# Side-chain replacements in a minibinder for dTDP-4-dehydrorhamnose 3,5-epimerase

The target is dTDP-4-dehydrorhamnose 3,5-epimerase from Pseudomonadota.

Target sequence: MSDFGTGGSIAQINHTLTRGRGTIRGMHYQRPRHDEAKFVSCLEGVIFDVAIDIRPDSPTNLQWHGEILSAENARSMMIPGGFAHGFQTLTENCELVYLHDKPYAPESEGGLNPLDPRLAISWPLEMAQMSERDRAFAFIPG

Starting binder sequence: MRLEFTVNGVYYVFDIERDLDTGNVGRGVLTEYDENDLDPAKAIYYDVIFQVFPDDSTRIRVRRRQ

In silico complex, binder last:
Amino acid sequence: MSDFGTGGSIAQINHTLTRGRGTIRGMHYQRPRHDEAKFVSCLEGVIFDVAIDIRPDSPTNLQWHGEILSAENARSMMIPGGFAHGFQTLTENCELVYLHDKPYAPESEGGLNPLDPRLAISWPLEMAQMSERDRAFAFIPG
Amino acid sequence: MRLEFTVNGVYYVFDIERDLDTGNVGRGVLTEYDENDLDPAKAIYYDVIFQVFPDDSTRIRVRRRQ
Repeated sequence: MSDFGTGGSIAQINHTLTRGRGTIRGMHYQRPRHDEAKFVSCLEGVIFDVAIDIRPDSPTNLQWHGEILSAENARSMMIPGGFAHGFQTLTENCELVYLHDKPYAPESEGGLNPLDPRLAISWPLEMAQMSERDRAFAFIPG
Repeated sequence: MRLEFTVNGVYYVFDIERDLDTGNVGRGVLTEYDENDLDPAKAIYYDVIFQVFPDDSTRIRVRRRQ
């Protein structure tokens, strides 16, 4: 049984451009019943792509996994439902395509602050930029 | 560029072309197959158009082929 595995077919495709090197975006997710799997590919540039387990009862809760994605290496990263996603650009002009198995559900969006010490994500570069929305995500208590 | 992946028993091929002369428009075809039956006549095809605008905003349009 596939861990990607709720809902079947791709329901949404997104394309993004991030101009600045060192930009961090995330950590984004959608809440049940809109928890989604994502397939992330890098069409231009190089990113450090991160999934973090946010399932409350998981033995790996708040542990993260990162991969380098680039146009040259043609890797993609699958982010299962119940995980948050974020990335750091390692070059200028990064373009990503996302395929999602659930529709966009803005009222179900949530986030974690990418710089939260509880997450301890090893971002490869000094953070250069982050959106106001992403800066505003609270740190996890404790 | 060609991306290939499988989700829940559905095999996908996403062929992406960028128009480097215009710089800000891309096209793709997303193809869905049953992973156990890669018959092109049974596949479902989607046309995908994506644009980057001067303000760096993006738009994507997806349209199922016939």

All structures and binding effects described here are computed rather than measured.

## Step 1: I60V

True or false: would I60V boost the binder's affinity for the target?

True, predicted affinity rises sharply. On binder strand 5, I60 rests against target I13 and N14. Valine, one carbon smaller, keeps both and adds target H15. Elsewhere, binder V7 gains packing and a backbone hydrogen bond with target S9, and binder V48 meets target I13. The shorter side chain may let the whole binder settle closer. This variant becomes the parent sequence, on which further replacements are made.

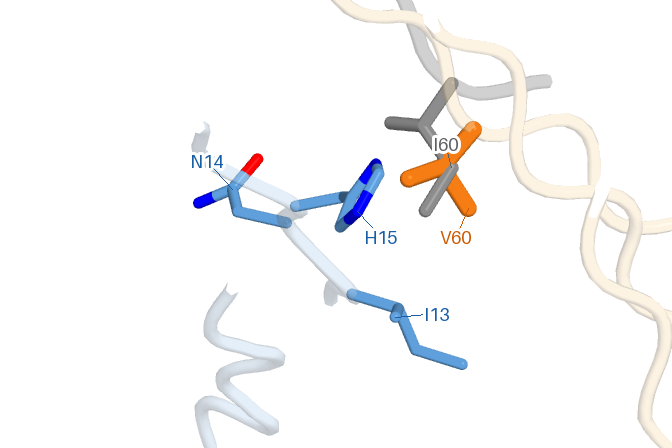
I60V beside target I13, N14 and H15, with the old side chain in gray, the new one in orange and target residues in blue. The close-ups each come from a single predicted structure, whose polar contacts are dashed; the text follows the consensus of the predictions, so the two can differ.

## Step 2: V10F

In your view, is V10F a gain or a loss for binding?

Seemingly neither; the prediction is a wash. On binder strand 2, V10 only grazes target G7 and S9, whereas phenylalanine lies against target G7 and G8. These loop glycines have no side chains to enclose a ring, which may be why the extra contact brings little. The parent sequence keeps V10.

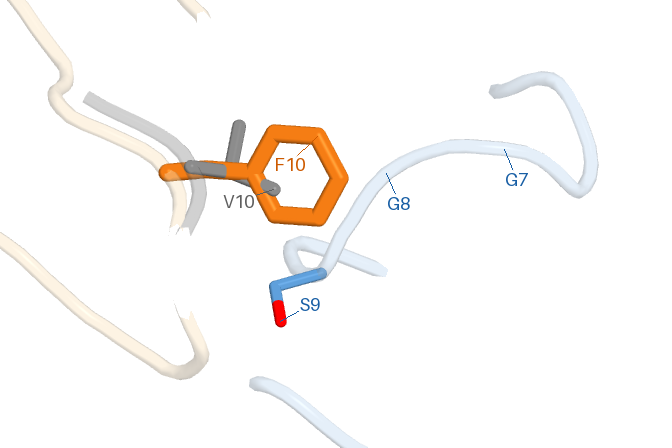
V10F with target G7, G8 and S9.

## Step 3: Y46N

Relative to the parent sequence, would Y46N be expected to raise or lower binding?

Lower it, most likely, and by a lot. Y46, on binder strand 4, leans on target F4 and hydrogen bonds to the backbone of target G5. With asparagine, the binder cannot be placed reliably, so its new contacts are unknown. A small amide probably cannot replace the reach and aromatic surface of tyrosine. Y46 stays.

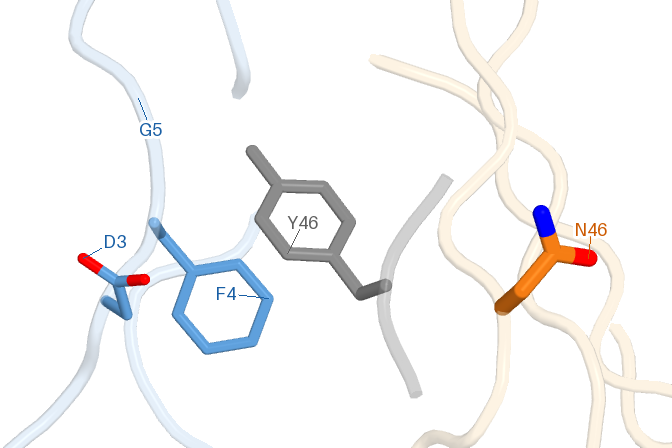
Y46N with target D3, F4 and G5, the variant overlaid on the parent's pose.

## Step 4: F14M

If the parent sequence acquires F14M, which direction does binding move?

Downward, according to the prediction. On binder strand 2, both F14 and the methionine touch target I13 and L99, so the contacts alone do not explain the drop. A flat, rigid ring may cover these nonpolar side chains better than a flexible chain does. The replacement is set aside.

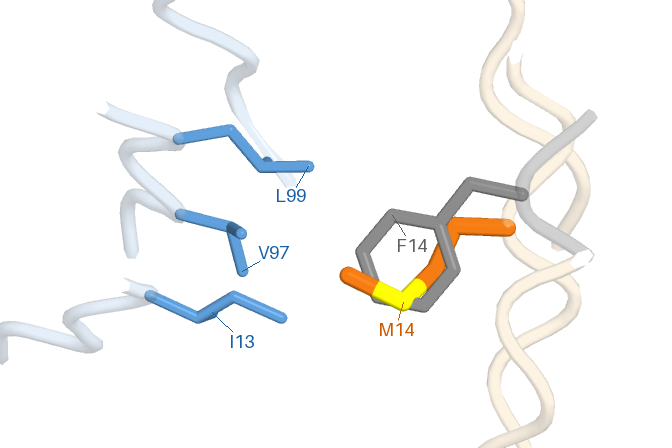
F14M with target I13, V97 and L99.

## Step 5: F5V

Does the F5V variant gain or lose affinity for the target?

It loses predicted affinity. From binder strand 1, F5 spans a hydrophobic patch formed by target I10, F39 and L99. Valine reaches only F39. It is nonpolar too, but apparently too short to bridge the patch, and the parent sequence keeps F5.

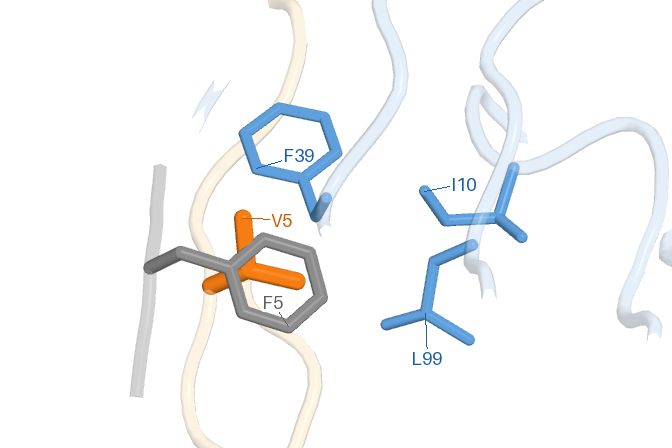
F5V with target I10, F39 and L99.

## Step 6: V7M

Does V7M impair binding to the target?

No, it improves modelled binding. V7, on binder strand 1, touches target S9 and F39 and makes a backbone hydrogen bond with S9. Methionine gives up F39, keeps the S9 interactions and extends to target I10, A37, K38, M78 and D101. Its long, pliable side chain seems to fill space that valine leaves open.

Nearby, binder L3 gains target F39, binder F5 gains target M78, and binder N8 hydrogen bonds to target S9, although binder F14 loses target I13. V7M joins the parent sequence.

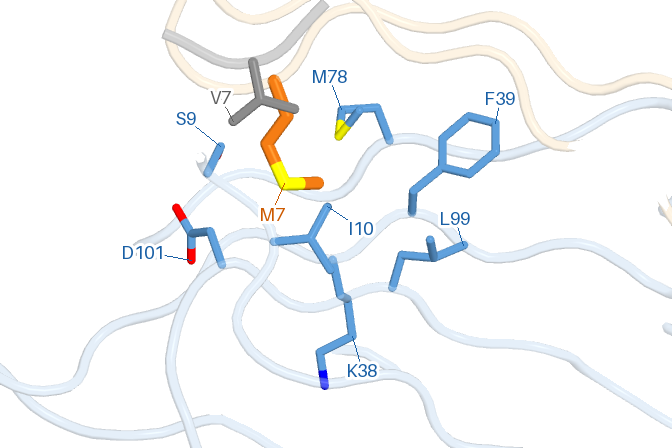
V7M with target S9, I10, K38, F39, M78, L99 and D101.

## Step 7: N8D and V52I

True or false: would N8D and V52I together boost affinity?

False; computed affinity stays about level. In a binder loop, N8 hydrogen bonds to target S9 and D101. Aspartate still touches both, but loses those bonds and brings its negative charge near that of D101. On binder strand 4, V52 only skims target H15, L17 and E95, while isoleucine sits against H15 and L17.

Binder Y12 also gains a hydrogen bond to target S9, while binder M7 loses packing there and binder Y46 loses its bond to target G5. The replacements may offset each other, or both may matter little. Neither is kept.

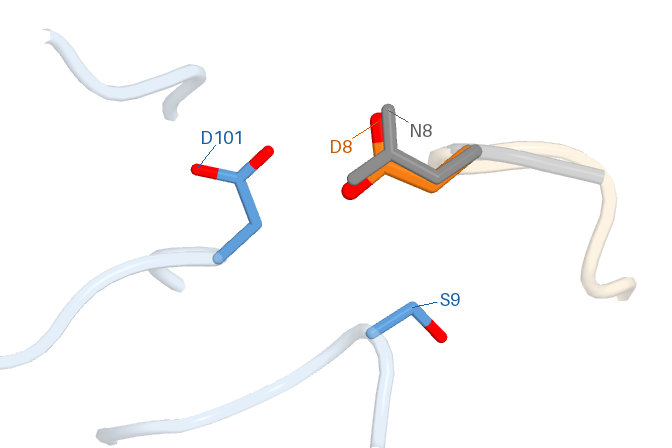
N8D with target S9 and D101.

## Step 8: V52L

Would you call V52L a gain or a loss for binding?

Neither, as far as the prediction shows. Leucine turns the glancing contacts of binder V52 with target H15, L17 and E95 into firmer packing against L17 alone. A little more nonpolar bulk here appears to be tolerated without being useful. The parent sequence is unchanged.

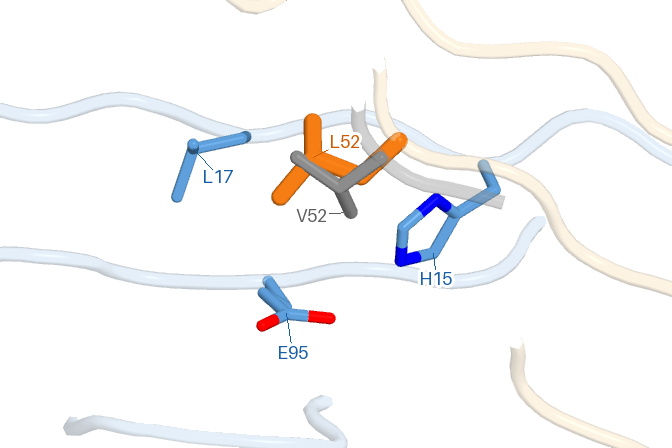
V52L with target H15, L17 and E95.

## Step 9: L3V

Compared with the parent sequence, should L3V raise or lower binding?

It is expected to lower it. L3, on binder strand 1, covers target F39 and S41, and the shorter valine retains only F39. Binder M7 also loses its packing against target S9, and the hydrogen bonds from binder N8 to target S9 and from binder Y46 to target G5 disappear. Leucine's reach may help seat the surrounding strands. L3 is retained.

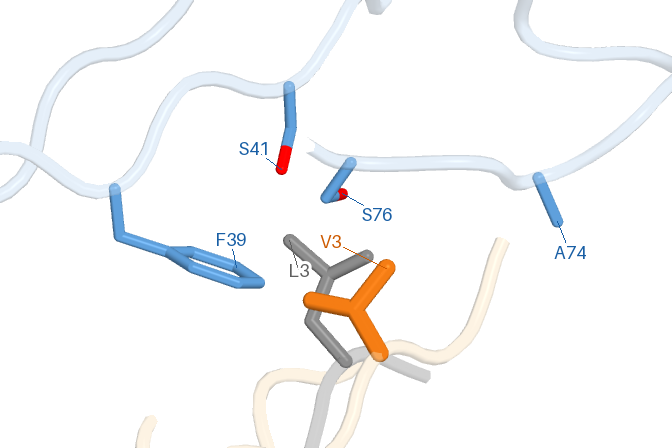
L3V with target F39, S41, A74 and S76.

## Step 10: F14I

Supposing the parent sequence takes on F14I, which way does binding go?

Steeply downward, in the prediction. Binder F14 rests on target L99, whereas isoleucine merely brushes target I13, and the binder shifts. Binder D56 and T58 gain backbone pairing with target L17 and H15, and binder L30 meets target I10. On strand 1, however, binder L3 loses target F39, binder F5 loses target M78, and binder M7 loses its hydrogen bond to target S9.

Isoleucine branches close to the backbone and probably cannot fill the ring's place. The new contacts do not make up for the change, and F14 stays.

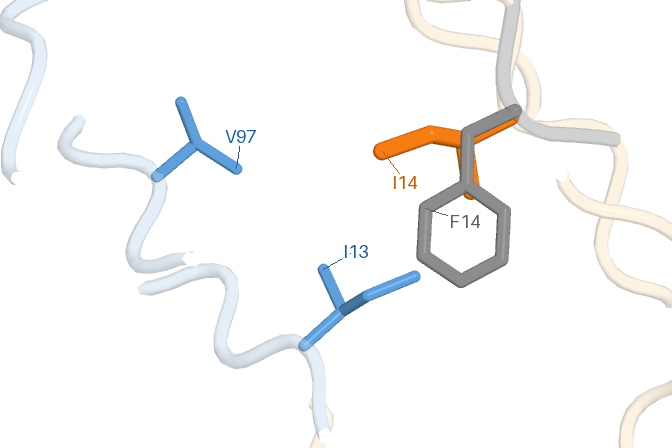
F14I with target I13 and V97, the parent binder overlaid on the new pose.

## Step 11: F5Y

Can you tell whether F5Y gains or loses affinity?

It is predicted to lose affinity. Binder F5 sits among target I10, F39, M78 and L99. Tyrosine keeps F39 and L99 and hydrogen bonds to target S41, but lets go of I10 and M78. Binder L3 also loses target F39, and binder M7 loses target K38 and M78. Accommodating the hydroxyl seems to cost more in packing than its bond returns. The replacement is dropped.

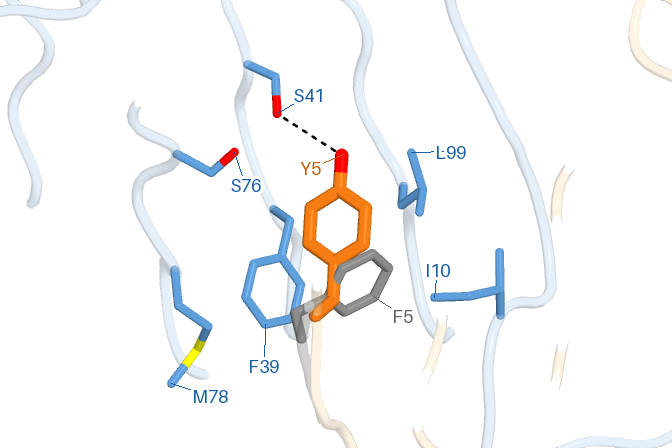
F5Y with target I10, F39, S41, S76, M78 and L99.

## Step 12: F14Y

Does F14Y weaken the binder's hold on the target?

No; predicted binding is about the same. Tyrosine keeps the contact of binder F14 with target L99, adds target I13, H15 and V97, and hydrogen bonds to H15. Binder I16 and V52 gain contacts around target H15, while binder V48 loses target I13 and binder F50 loses target V97.

Set beside methionine and isoleucine, this suggests that the aromatic ring is what matters at binder position 14. With no clear gain, the parent sequence keeps phenylalanine.

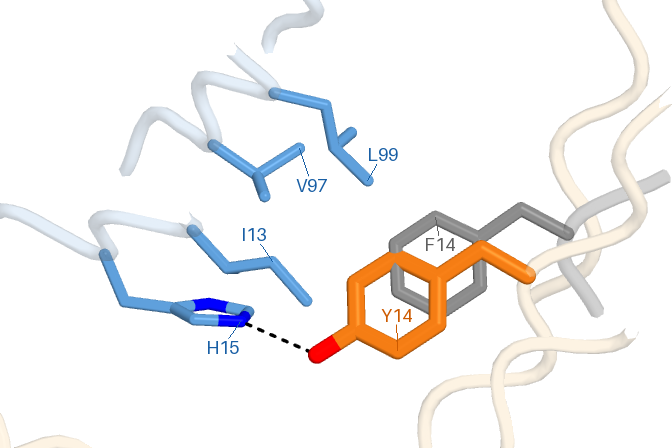
F14Y with target I13, H15, V97 and L99.

## Step 13: V60R

True or false: would V60R increase affinity?

False; modelled affinity falls a long way. Binder V60 nestles against target I13, N14 and H15, but arginine hardly engages N14 and H15, and the binder moves. Binder F14 and L30 pick up target I13 and I10, respectively, while binder M7 and V10 lose their hold on target S9. A long, charged side chain seems ill suited to a spot where even isoleucine fares worse than valine. V60 remains.

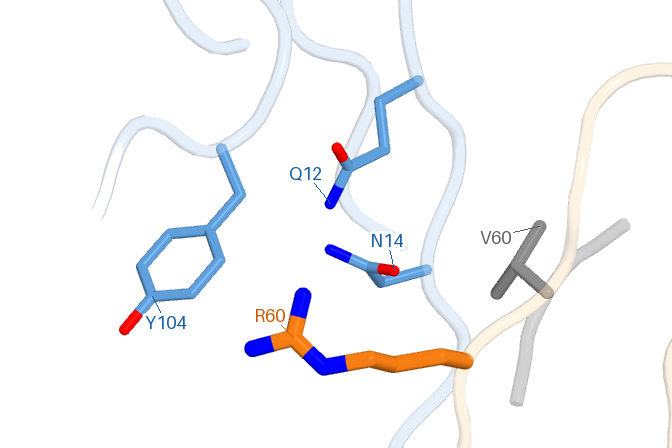
V60R with target Q12, N14 and Y104, the parent binder overlaid on the new pose.

## Step 14: L30S and Q51M

Do you judge L30S with Q51M a gain or a loss for binding?

A large predicted loss. L30, on binder strand 3, presses against target L99, while Q51, on binder strand 4, has only a marginal contact with target H15. The variant has no dependable bound arrangement. Exchanging a hydrophobic contact for a small, polar serine is a plausible cause, but this step cannot separate the two replacements. Neither is carried forward.

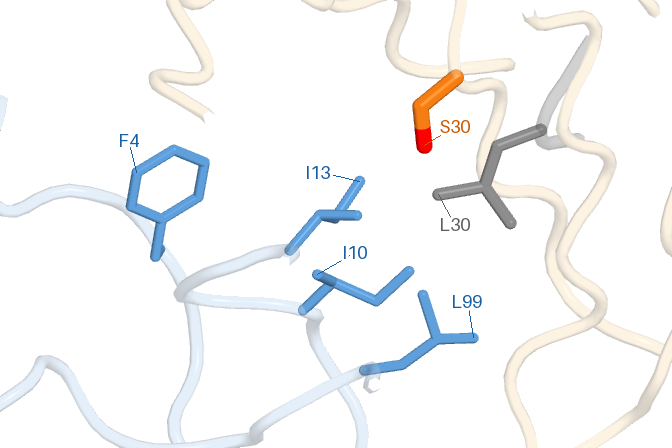
L30S with target F4, I10, I13 and L99.

## Step 15: V10F and L20P

Relative to the parent sequence, would V10F with L20P raise or lower binding?

Raise it, by the prediction. Binder V10 touches target S9, and phenylalanine covers target G8 as well. Position 20, in a binder loop, makes no lasting target contact as leucine or proline. Binder N8 gains packing with target S9, binder F14 regains target I13, and binder R18 hydrogen bonds to the backbone of target L43. Binder M7 loses target S9, and binder F50 loses target V97.

Proline may stiffen its loop helpfully. However, the level result for V10F alone came before V7M, and L20P is not tested alone, so the credit belongs to the pair. Both enter the parent sequence.

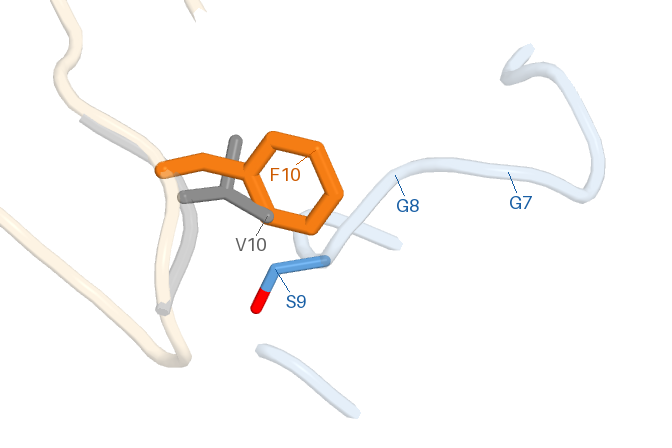
V10F with target G7, G8 and S9.

## Step 16: L30K

If L30K enters the parent sequence, where does binding go?

Far downward, the computation suggests. Binder L30 lies against target I10 and L99, and with lysine no trustworthy placement emerges. Burying a charge among those nonpolar side chains would probably be costly. This agrees with the serine-containing variant, and here position 30 is the only change. L30 is kept.

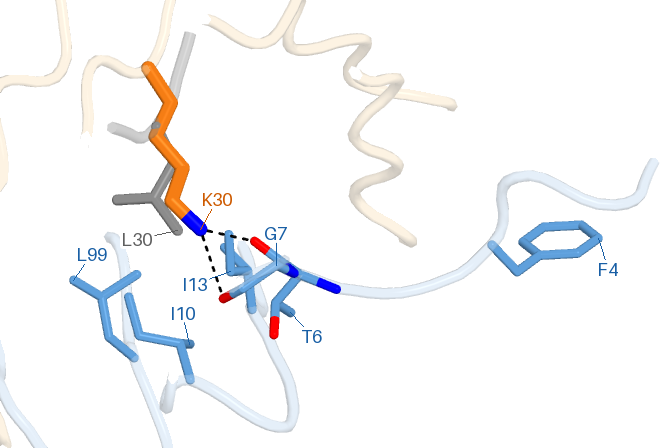
L30K with target F4, T6, G7, I10, I13 and L99.

## What this target wants from a binder

The best design overall carries V7M, V10F, L20P and I60V. It is predicted to bind far better than the starting binder, with a confidently modelled interface.

Final sequence: MRLEFTMNGFYYVFDIERDPDTGNVGRGVLTEYDENDLDPAKAIYYDVIFQVFPDDSTRVRVRRRQ

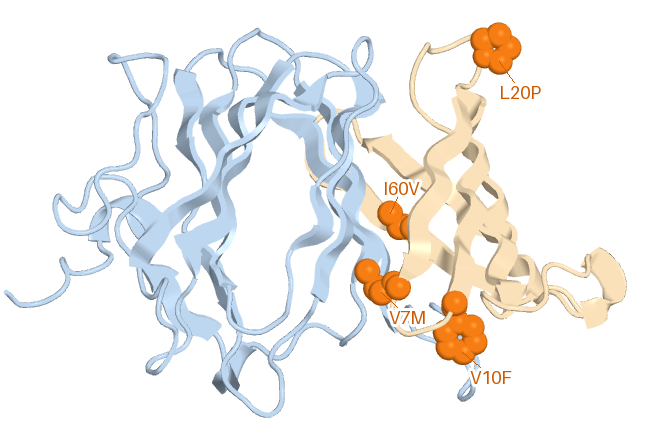
The final complex, with the target in pale blue, the binder in pale orange and the side chains that differ from the start as orange spheres.

The predictions favor a well-fitted nonpolar face over target I10, I13, F39, M78 and L99. On the binder, that means leucine at 3, phenylalanine at 5, the long reach of methionine at 7, an aromatic ring at 14 and leucine at 30. They also favor tyrosine at binder position 46 against target F4, and compact valine at binder position 60 against target I13, N14 and H15. Binder F10 and P20 are favored as a pair, while extra bulk at binder position 52 shows no benefit.

Polar contacts surround this face: binder N8, Y12, T58 and V62 form hydrogen bonds, binder R18 makes salt bridges with target E44 and E95, and binder D56 pairs with target R19. No step isolates their contributions.

The predictions argue against shortening binder positions 3 and 5, removing the rings at 14 and 46, adding a hydroxyl at 5, or placing a long, positively charged side chain at 30 or 60. They favor a new contact only when the interface as a whole still fits.